Designing an antibody Fv against a DUF4143 domain

A surface that mixes charged and greasy side chains poses an awkward chemical problem. Each charge that a binder buries must give up water and find a suitable partner, while the nonpolar patches need a close fit. This site, on a DUF4143 domain-containing protein from Actinomycetaceae, set aspartates, lysines and arginines among hydrophobic residues in helices, strands and loops.

Target sequence: MSATTPIAPETVVEYLNTLQRLFLLEYQDAWAPHIRSRYAVRTSPKIHFVDPALAAAALGVGVDRLLNDLETAGQWFESWIVQHLRVFAEPLRGRVLHYRDKSGREADAVVVLPDGSWGAVEVKLGQRQVQAGKDSLLKFADTINIDKTGAPAFLAVVTANGPTMRMGDGVITFPISSLAP

Starting Fv: VH: EVQLQESGPSLVKPSQTLSLTCSVTGDSVTSLRWSWIRKFPGNKLEYMGYIAWDGSTYYHPSLKSRISITRDTSKNQHYLQLSSVTTEDTATYYCANSSSSYWGEGTLVTVSA VL: DIVLTQSPATLSVTPGDSVSLSCRASQSVSDSLHWYQQKSHESPRLLIKYADLLMSGIPSRFSGSGSGTDFTLSINSVETEDFGMYFCQQTYGDQYTFGGGTKLEIK

Predicted complex (target, then binder):
């Protein structure tokens, strides 16, 4: 329907509750590691659609709109990666969390195992952003107190397509197709 | 607290290999990367390279044919080897952790006949 | 190579003055620009990481700003312990490089 009609806040909450009851939404909890900086760490969960295509259909958002809004497309791709990581992590009893602090250091996903092992992922749609993803991961990793939290098992930039390779600094890149079971 | 200490010979003859050790002690001996940096006479700094937590290395391209950075994690030591040195390699050599928040005291290495 | 040009080469000031040191990159380094202080006979000390992140234990009179190619280190009310060399470093490119330094000296 028309995007010019505002929706009341309580109506938005009712829509979100309905979507959650239909298993269309999942929450990604925040990771609270020991850090070396004084910046506040975000503690609220991040919200994802379980199936981005189904969620787009339920909300009336067409494929053309997603393709014309690269930020929105990136958010949906991130949700898809988080879901794949959860499938990967489930047999290991791992959790998929997120990290963001007030300085803007972030990781789109952090996989944490029961023994405290962890790895972090940045999600980029295309190869032009892979270096920016590496830089973001390294800024994030530099914030972590690795004496208390431990060194990461991996730091990865996951892309929609592209090569699998080492990028130096302990960062790898690979396409989403490498996460297939 | 973390302490880094460089050790090795202070005088090396041209064409020999410069070998330095960085020893890490204290409460926090782990790091994502261990770096080697040198400071030439005249206050010019050069980032030489690092060894990362996964064993991967990076070397400055001008040094790539002559440099080797290795480690022994059981000893908390990291090593620099620079082969075929010339007088232009005379500098103060430092090791540092990944965030560059902890540096060794530095060791002056003079290359002269 | 990404060249970092620091200016001025020397800055003479009286304690209490506020100063700004410039670092300009030959191409964009995003915010991967870091500032170090080195006093005579000491090792470099990291002051600012990623353009504006003040390191723990560094006095709040130090601050950093900028992105892309133009970066500034500011010292509000210089103290006698602040005199020495200041270097910028970039870690964005394939080769990590340092600037030539700015000497902060007493007038």
């Amino acid at each position: 329907m028309s995007a010019t009609t505002p929706i009341a806040p309580e109506t938005v909450v009712e829509y979100l509750n309905t979507l959650q009851r239909l298993f269309l939404l999942e929450y990604q909890d925040a990771w609270a590691p020991h850090i070396r900086s004084r910046y506040a760490v975000r503690t609220s969960p991040k919200i994802h659609f379980v199936d981005p295509a189904l969620a787009a259909a339920a909300l009336g958002v067409g494929v053309d709109r997603l393709l014309n809004d690269l930020e929105t497309a990136g958010q949906w791709f991130e949700s898809w990666i988080v879901q794949h990581l959860r499938v990967f992590a489930e047999p290991l009893r791992g959790r998929v969390l997120h990290y963001r602090d007030k300085s803007g250091r972030e990781a789109d996903a952090v996989v944490v195992l029961p023994d405290g092992s962890w790895g972090a992922v940045e999600v980029k749609l295309g190869q032009r952003q892979v270096q920016a993803g590496k830089d973001s991961l390294l800024k994030f990793a530099d914030t972590i107190n690795i004496d208390k939290t431990g060194a990461p098992a991996f730091l990865a930039v996951v892309t929609a397509n592209g090569p699998t390779m080492r990028m130096g600094d302990g960062v790898i890149t690979f396409p989403i197709s490498s996460l297939a079971p | 607290e973390v302490q880094l200490q460089e050790s090795g010979p202070s005088l090396v003859k041209p064409s020999q290999t410069l070998s330095l050790t960085c020893s890490v002690t204290g409460d926090s001996v782990t790091s994502l990367r261990w770096s080697w940096i040198r400071k030439f006479p005249g206050n010019k700094l050069e980032y030489m390279g690092y060894i990362a937590w996964d064993g991967s290395t990076y070397y400055h391209p001008s040094l790539k044919s002559r440099i080797s950075i290795t480690r022994d994690t059981s000893k908390n030591q990291h090593y620099l080897q620079l082969s075929s040195v010339t007088t232009e390699d005379t500098a103060t050599y430092y090791c540092a952790n990944s965030s560059s928040s902890y540096w060794g005291e530095g060791t002056l290495v003079t290359v002269s006949a | 190579d990404i060249v970092l040009t620091q200016s001025p080469a020397t800055l003479s000031v009286t304690p209490g003055d506020s100063v700004s040191l410039s670092c300009r990159a030959s191409q964009s380094v995003s915010d991967s620009l870091h500032w170090y202080q080195q006093k005579s006979h000491e090792s470099p000390r990291l002051l600012i990481k990623y353009a504006d992140l003040l390191m723990s234990g560094i006095p709040s009179r130090f601050s950093g700003s900028g992105s892309g190619t133009d970066f500034t280190l500011s010292i509000n009310s210089v103290e006698t312990e602040d005199f020495g060399m200041y270097f910028c470093q970039q870690t964005y490119g394939d080769q990590y490089t340092f600037g030539g330094g700015t000497k902060l000296e007493i007038k």

All structures and binding outcomes here were computed predictions, not measurements. H: and L: mark the binder's heavy and light chains, target residues have no prefix, and numbering runs sequentially along each chain. Each candidate was built on the best design so far, the current lead, and compared with it.

Candidate 1. L:L53M replaced a CDR-L2 leucine that packed against Y39. When this substitution was modeled, the complex was destabilized, and the starting design remained the lead. No reliable pose emerged, so the new contacts were unknown. Flexible methionine may have fitted less well than branched leucine.

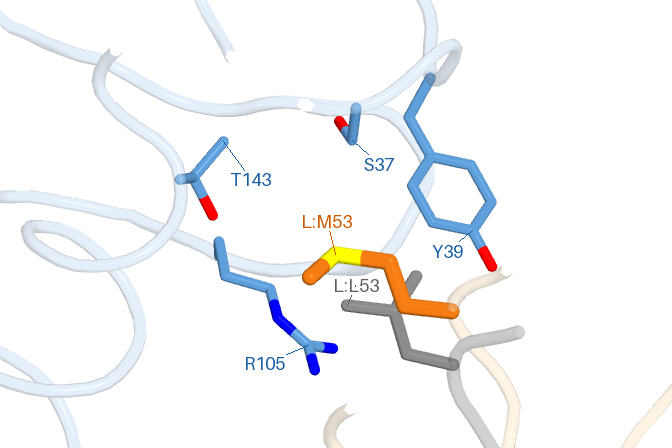
L:L53M near S37, Y39, R105 and T143, with the old side chain gray, the new one orange and target residues blue. In every panel, a dashed line is a polar contact in that particular model; only those that persist from model to model count as bonds in the text.

Candidate 2. H:D27H and H:V29H changed CDR-H1 residues that only grazed D147, while L:Y96S replaced a CDR-L3 tyrosine hydrogen-bonded to D169. Together they yielded a looser predicted binder and were dropped. The pose was uncertain. Serine may have been too short to reach D169, but no substitution could be blamed individually.

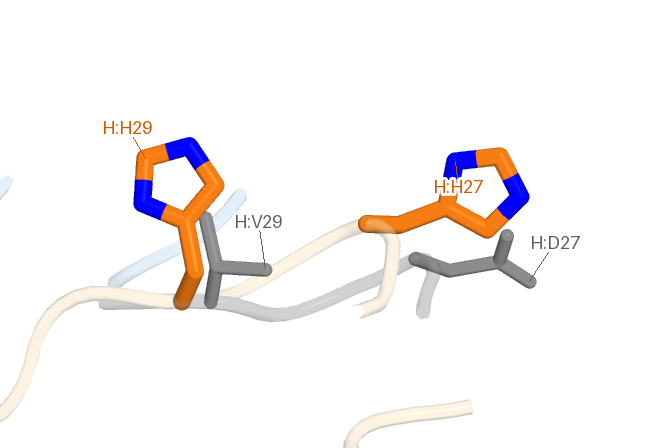
H:D27H and H:V29H laid onto the earlier design's pose, with no target residue close enough to draw.

Candidate 3. L:Y96H alone changed the tyrosine that bonded to D169. With it installed, the Fv was predicted to be a superior binder and became the current lead. Histidine kept the hydrogen bond, H:R33 gained one to the D169 backbone, and L:S32 bonded to D135. In exchange, H:R33 lost its salt bridge to D142, H:Y50 a bond to D169 and L:L53 its packing on Y39, while L:D31 came near the like-charged D135. The smaller ring perhaps let the interface settle differently.

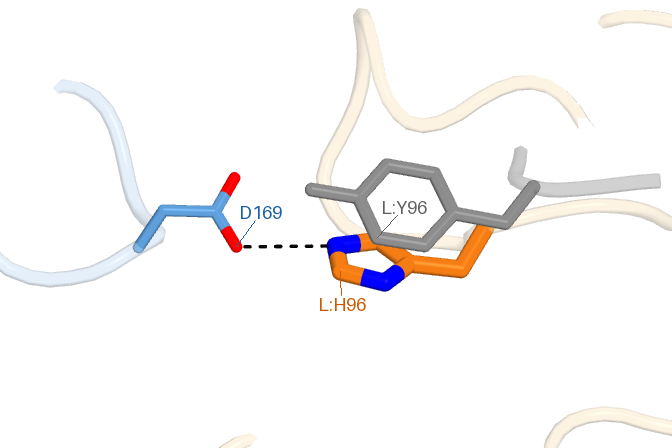
L:Y96H beside D169.

Candidate 4. H:D27R and H:S31L altered CDR-H1 residues that brushed D147 and I146, respectively. H:W53Y replaced a CDR-H2 tryptophan that packed on A151, P152, L155 and G170 and bonded to the P152 backbone. One would expect this variant to bind far more weakly than the lead, which was kept. With no trustworthy pose, crowding in CDR-H1 could not be distinguished from a poor fit of tyrosine.

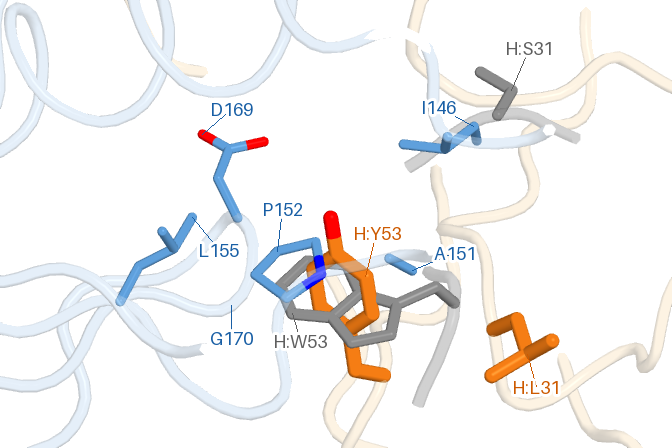
H:W53Y and H:S31L with I146, A151, P152, L155, D169 and G170.

Candidate 5. H:S99K put lysine in place of a CDR-H3 serine that scarcely touched D142. Predicted binding was severely impaired, and the candidate was discarded. The complex had no dependable pose. Lysine beside aspartate looks attractive, but a long, charged side chain may have lacked room here.

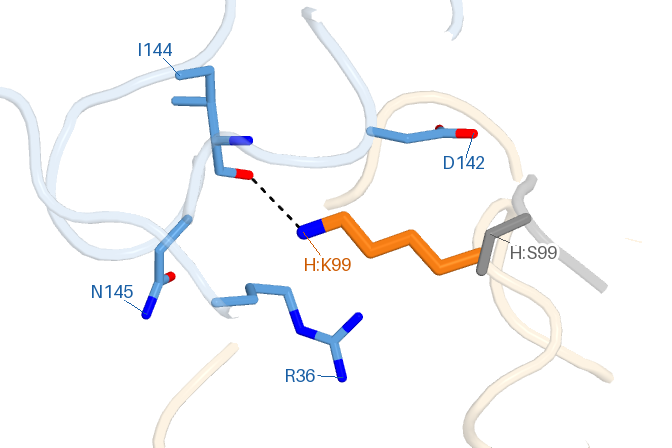
H:S99K with R36, D142, I144 and N145.

Candidate 6. H:D54N neutralized a CDR-H2 aspartate that formed a salt bridge with R166. Predicted binding improved greatly, making this the current lead. Asparagine bonded instead to the G170 backbone, and H:R33 lost its bond to the D169 backbone. An amide can donate a hydrogen bond, which a carboxylate cannot, and it probably cost less to bury near the acidic D169 loop.

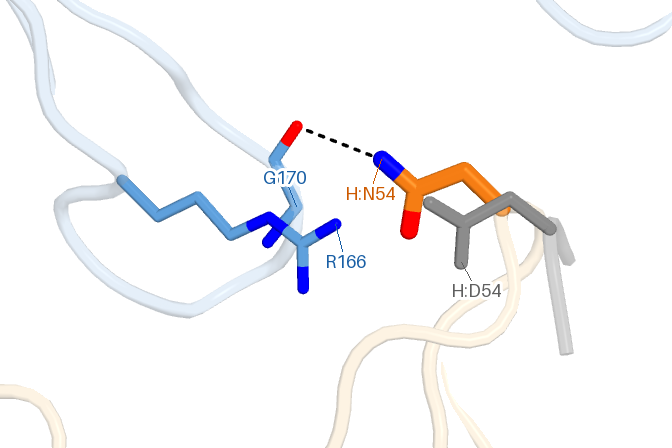
H:D54N with R166 and G170.

Candidate 7. H:T30Y replaced a CDR-H1 threonine that packed on I146 and bonded to D147 through both side chain and backbone. The modeled complex was about as stable as before, so threonine stayed. Tyrosine kept the backbone bond and packed on I146 and D147, perhaps offsetting the lost side-chain bond.

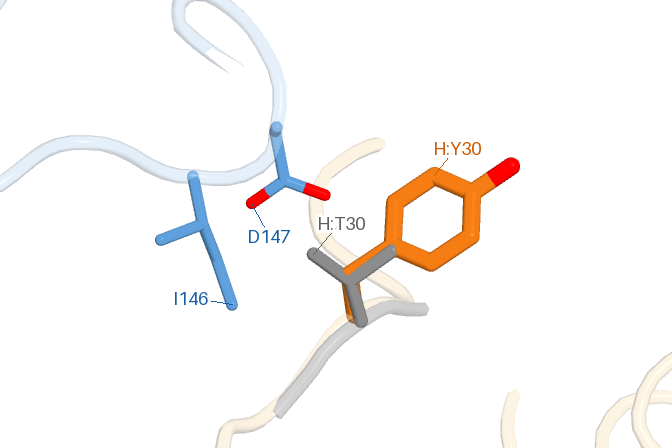
H:T30Y with I146 and D147.

Candidate 8. H:Y50L, H:W53F and H:S56E came together in CDR-H2. The tyrosine had packed on D169 and bonded to its backbone, the tryptophan had covered the patch around P152, and the serine had grazed G170. The combination yielded a tighter predicted binder and became the current lead. H:L50 hardly reached D169, H:F53 packed on P152, F154, L155 and G170, and H:E56 formed a salt bridge with R166. H:Y58 also gained packing on G168 and D169. Better nonpolar fit and a new partner for R166 were both plausible reasons, but neither was isolated.

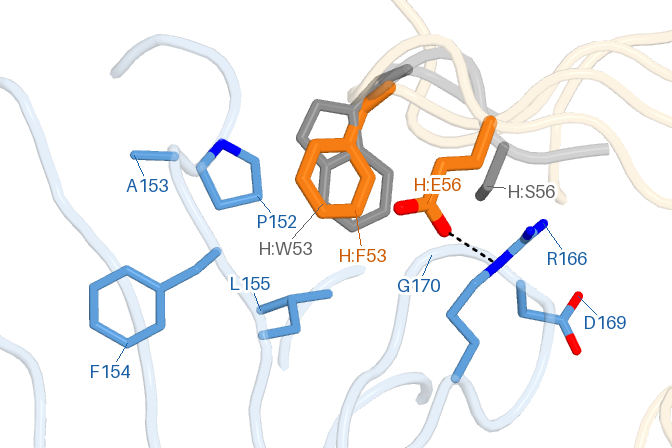
H:W53F and H:S56E with P152, A153, F154, L155, R166, D169 and G170.

Candidate 9. H:T57I changed a CDR-H2 threonine whose backbone bonded to R166. With isoleucine installed, the Fv was predicted to be an equivalent binder, and the lead stood. The new residue made no lasting target contact, suggesting that the backbone bond contributed little.

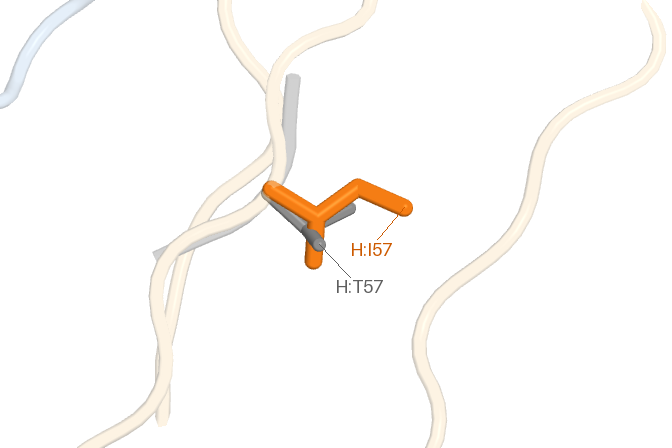
H:T57I, with no target residue close enough to draw.

Candidate 10. L:Y92S removed a CDR-L3 ring that packed on Q131 and D135, at a position whose backbone bonded to Q131. This variant would be expected to bind about as tightly as the lead, and it was not adopted. Serine bonded to Q131 and D135, and its backbone to Q131 and K134. L:S30 replaced L:S32 as a partner for D135, while L:D31 moved away from D135 and packed on K139. Polar contacts apparently compensated for the ring.

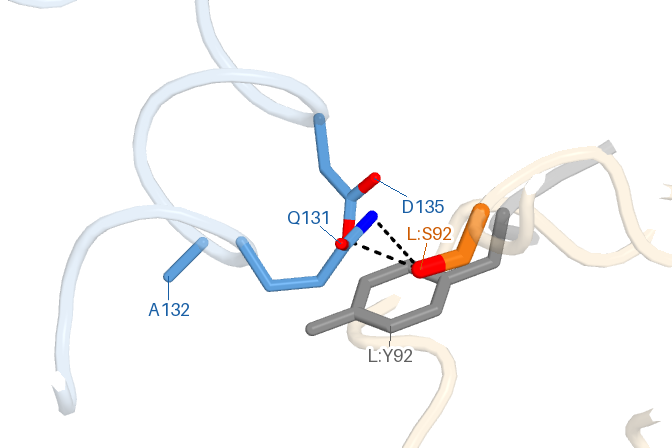
L:Y92S with Q131, A132 and D135.

Candidate 11. H:F53L replaced the phenylalanine lying against P152, F154, L155 and G170. Computed binding was sharply impaired, so phenylalanine was retained. Leucine packed only on A151. Hydrophobicity alone seemed insufficient, probably because this patch needed the reach and flat face of a ring.

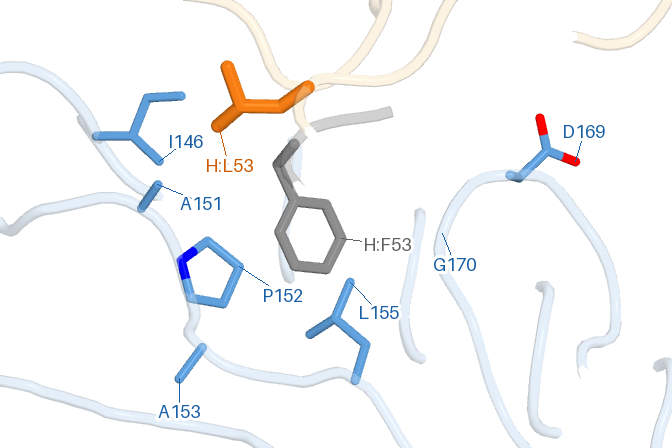
H:F53L with I146, A151, P152, A153, L155, D169 and G170.

Candidate 12. H:S98Q lengthened a CDR-H3 serine at the fringe of D142. Predicted binding was essentially unaffected, and the lead was unchanged. Glutamine found no steady partner on the target, so little appeared to be gained or lost.

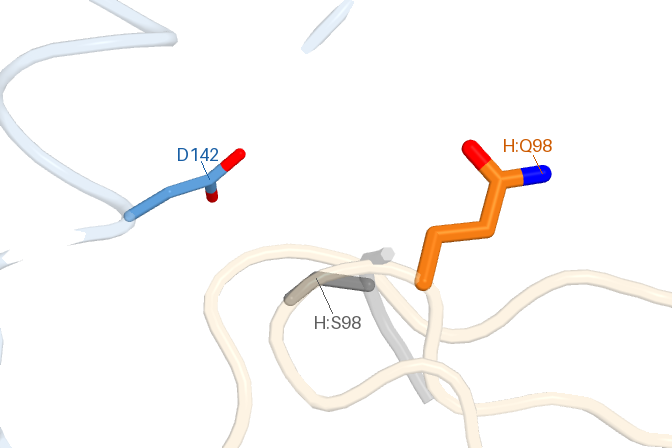
H:S98Q near D142.

Candidate 13. H:L32Y replaced a CDR-H1 leucine nestled against A141, I146 and P152. In the model, the complex was strongly destabilized, and leucine stayed. Tyrosine merely brushed R36. H:S28 and H:V29 lost their bonds to D147, H:T30 left I146, and H:D27 approached the like-charged D147, although H:F53 picked up I146 and A151. The larger ring probably could not fit the leucine's niche and displaced the loop.

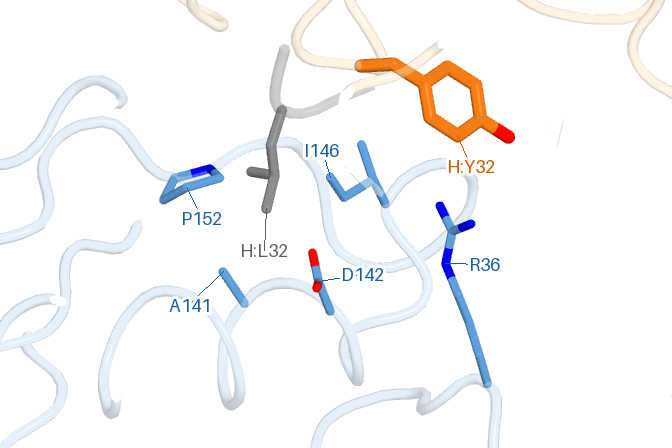
H:L32Y with R36, A141, D142, I146 and P152.

Candidate 14. H:T57I, H:Y58H and L:H96R were combined. The threonine's backbone had bonded to R166, and the histidine had bonded to D169. The CDR-H2 tyrosine had packed on R166, G168, D169 and G170 and bonded to the G170 backbone. The result was a far looser predicted binder, which was set aside. Neither H:I57 nor H:H58 held a target contact. L:R96 formed a salt bridge with D169, but H:R33 lost its own, H:E56 traded R166 for G168, and H:V29 lost its bond to D147. Since H:T57I alone had been neutral, suspicion fell on the lost tyrosine, competition between arginines, or the combination.

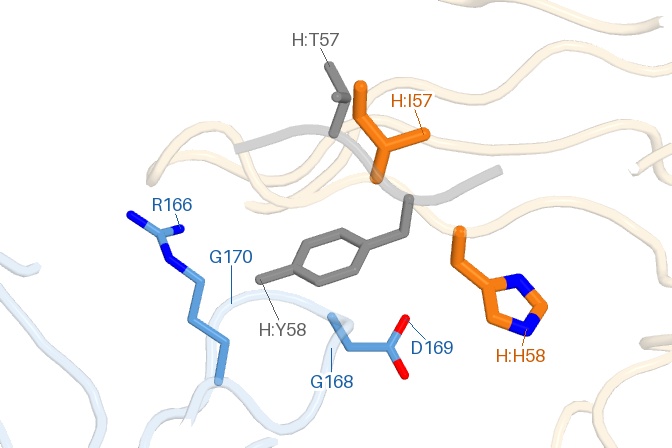
H:Y58H and H:T57I with R166, G168, D169 and G170.

The best design overall was candidate 8, carrying H:Y50L, H:W53F, H:D54N, H:S56E and L:Y96H. It was predicted to bind far better than the starting Fv, with moderate confidence in the modeled interface.

Final Fv: VH: EVQLQESGPSLVKPSQTLSLTCSVTGDSVTSLRWSWIRKFPGNKLEYMGLIAFNGETYYHPSLKSRISITRDTSKNQHYLQLSSVTTEDTATYYCANSSSSYWGEGTLVTVSA VL: DIVLTQSPATLSVTPGDSVSLSCRASQSVSDSLHWYQQKSHESPRLLIKYADLLMSGIPSRFSGSGSGTDFTLSINSVETEDFGMYFCQQTYGDQHTFGGGTKLEIK

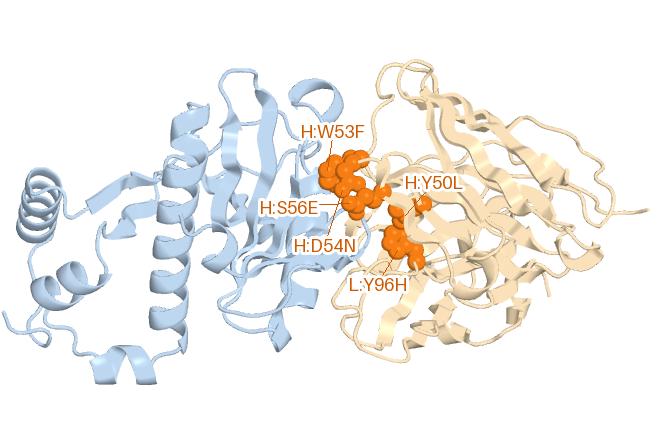
The final complex, with the target pale blue, the binder pale orange and side chains that differ from the start as orange spheres.

The predictions favored a compact aliphatic side chain at H:32 against A141, I146 and P152, and an aromatic ring at H:53 over P152, F154 and L155. They preferred a neutral amide to an acid at H:54, and histidine to tyrosine at L:96 beside D169. The best model also paired H:R33 with D142 and D169, H:E56 with R166, L:D31 with K139 and L:D94 with K134. H:Y58 lay along the D169 loop and CDR-H1 hydrogen-bonded to D147, though these contacts' separate worth was not established.

H:30, H:57, H:98 and L:92 tolerated the substitutions tried without predicted gain. The changes to avoid were tyrosine at H:32, leucine at H:53, lysine at H:99 and, less strongly, methionine at L:53. On this surface, the predictions favored close fit and well-placed polar groups, and an opposite charge nearby was no guarantee of improvement.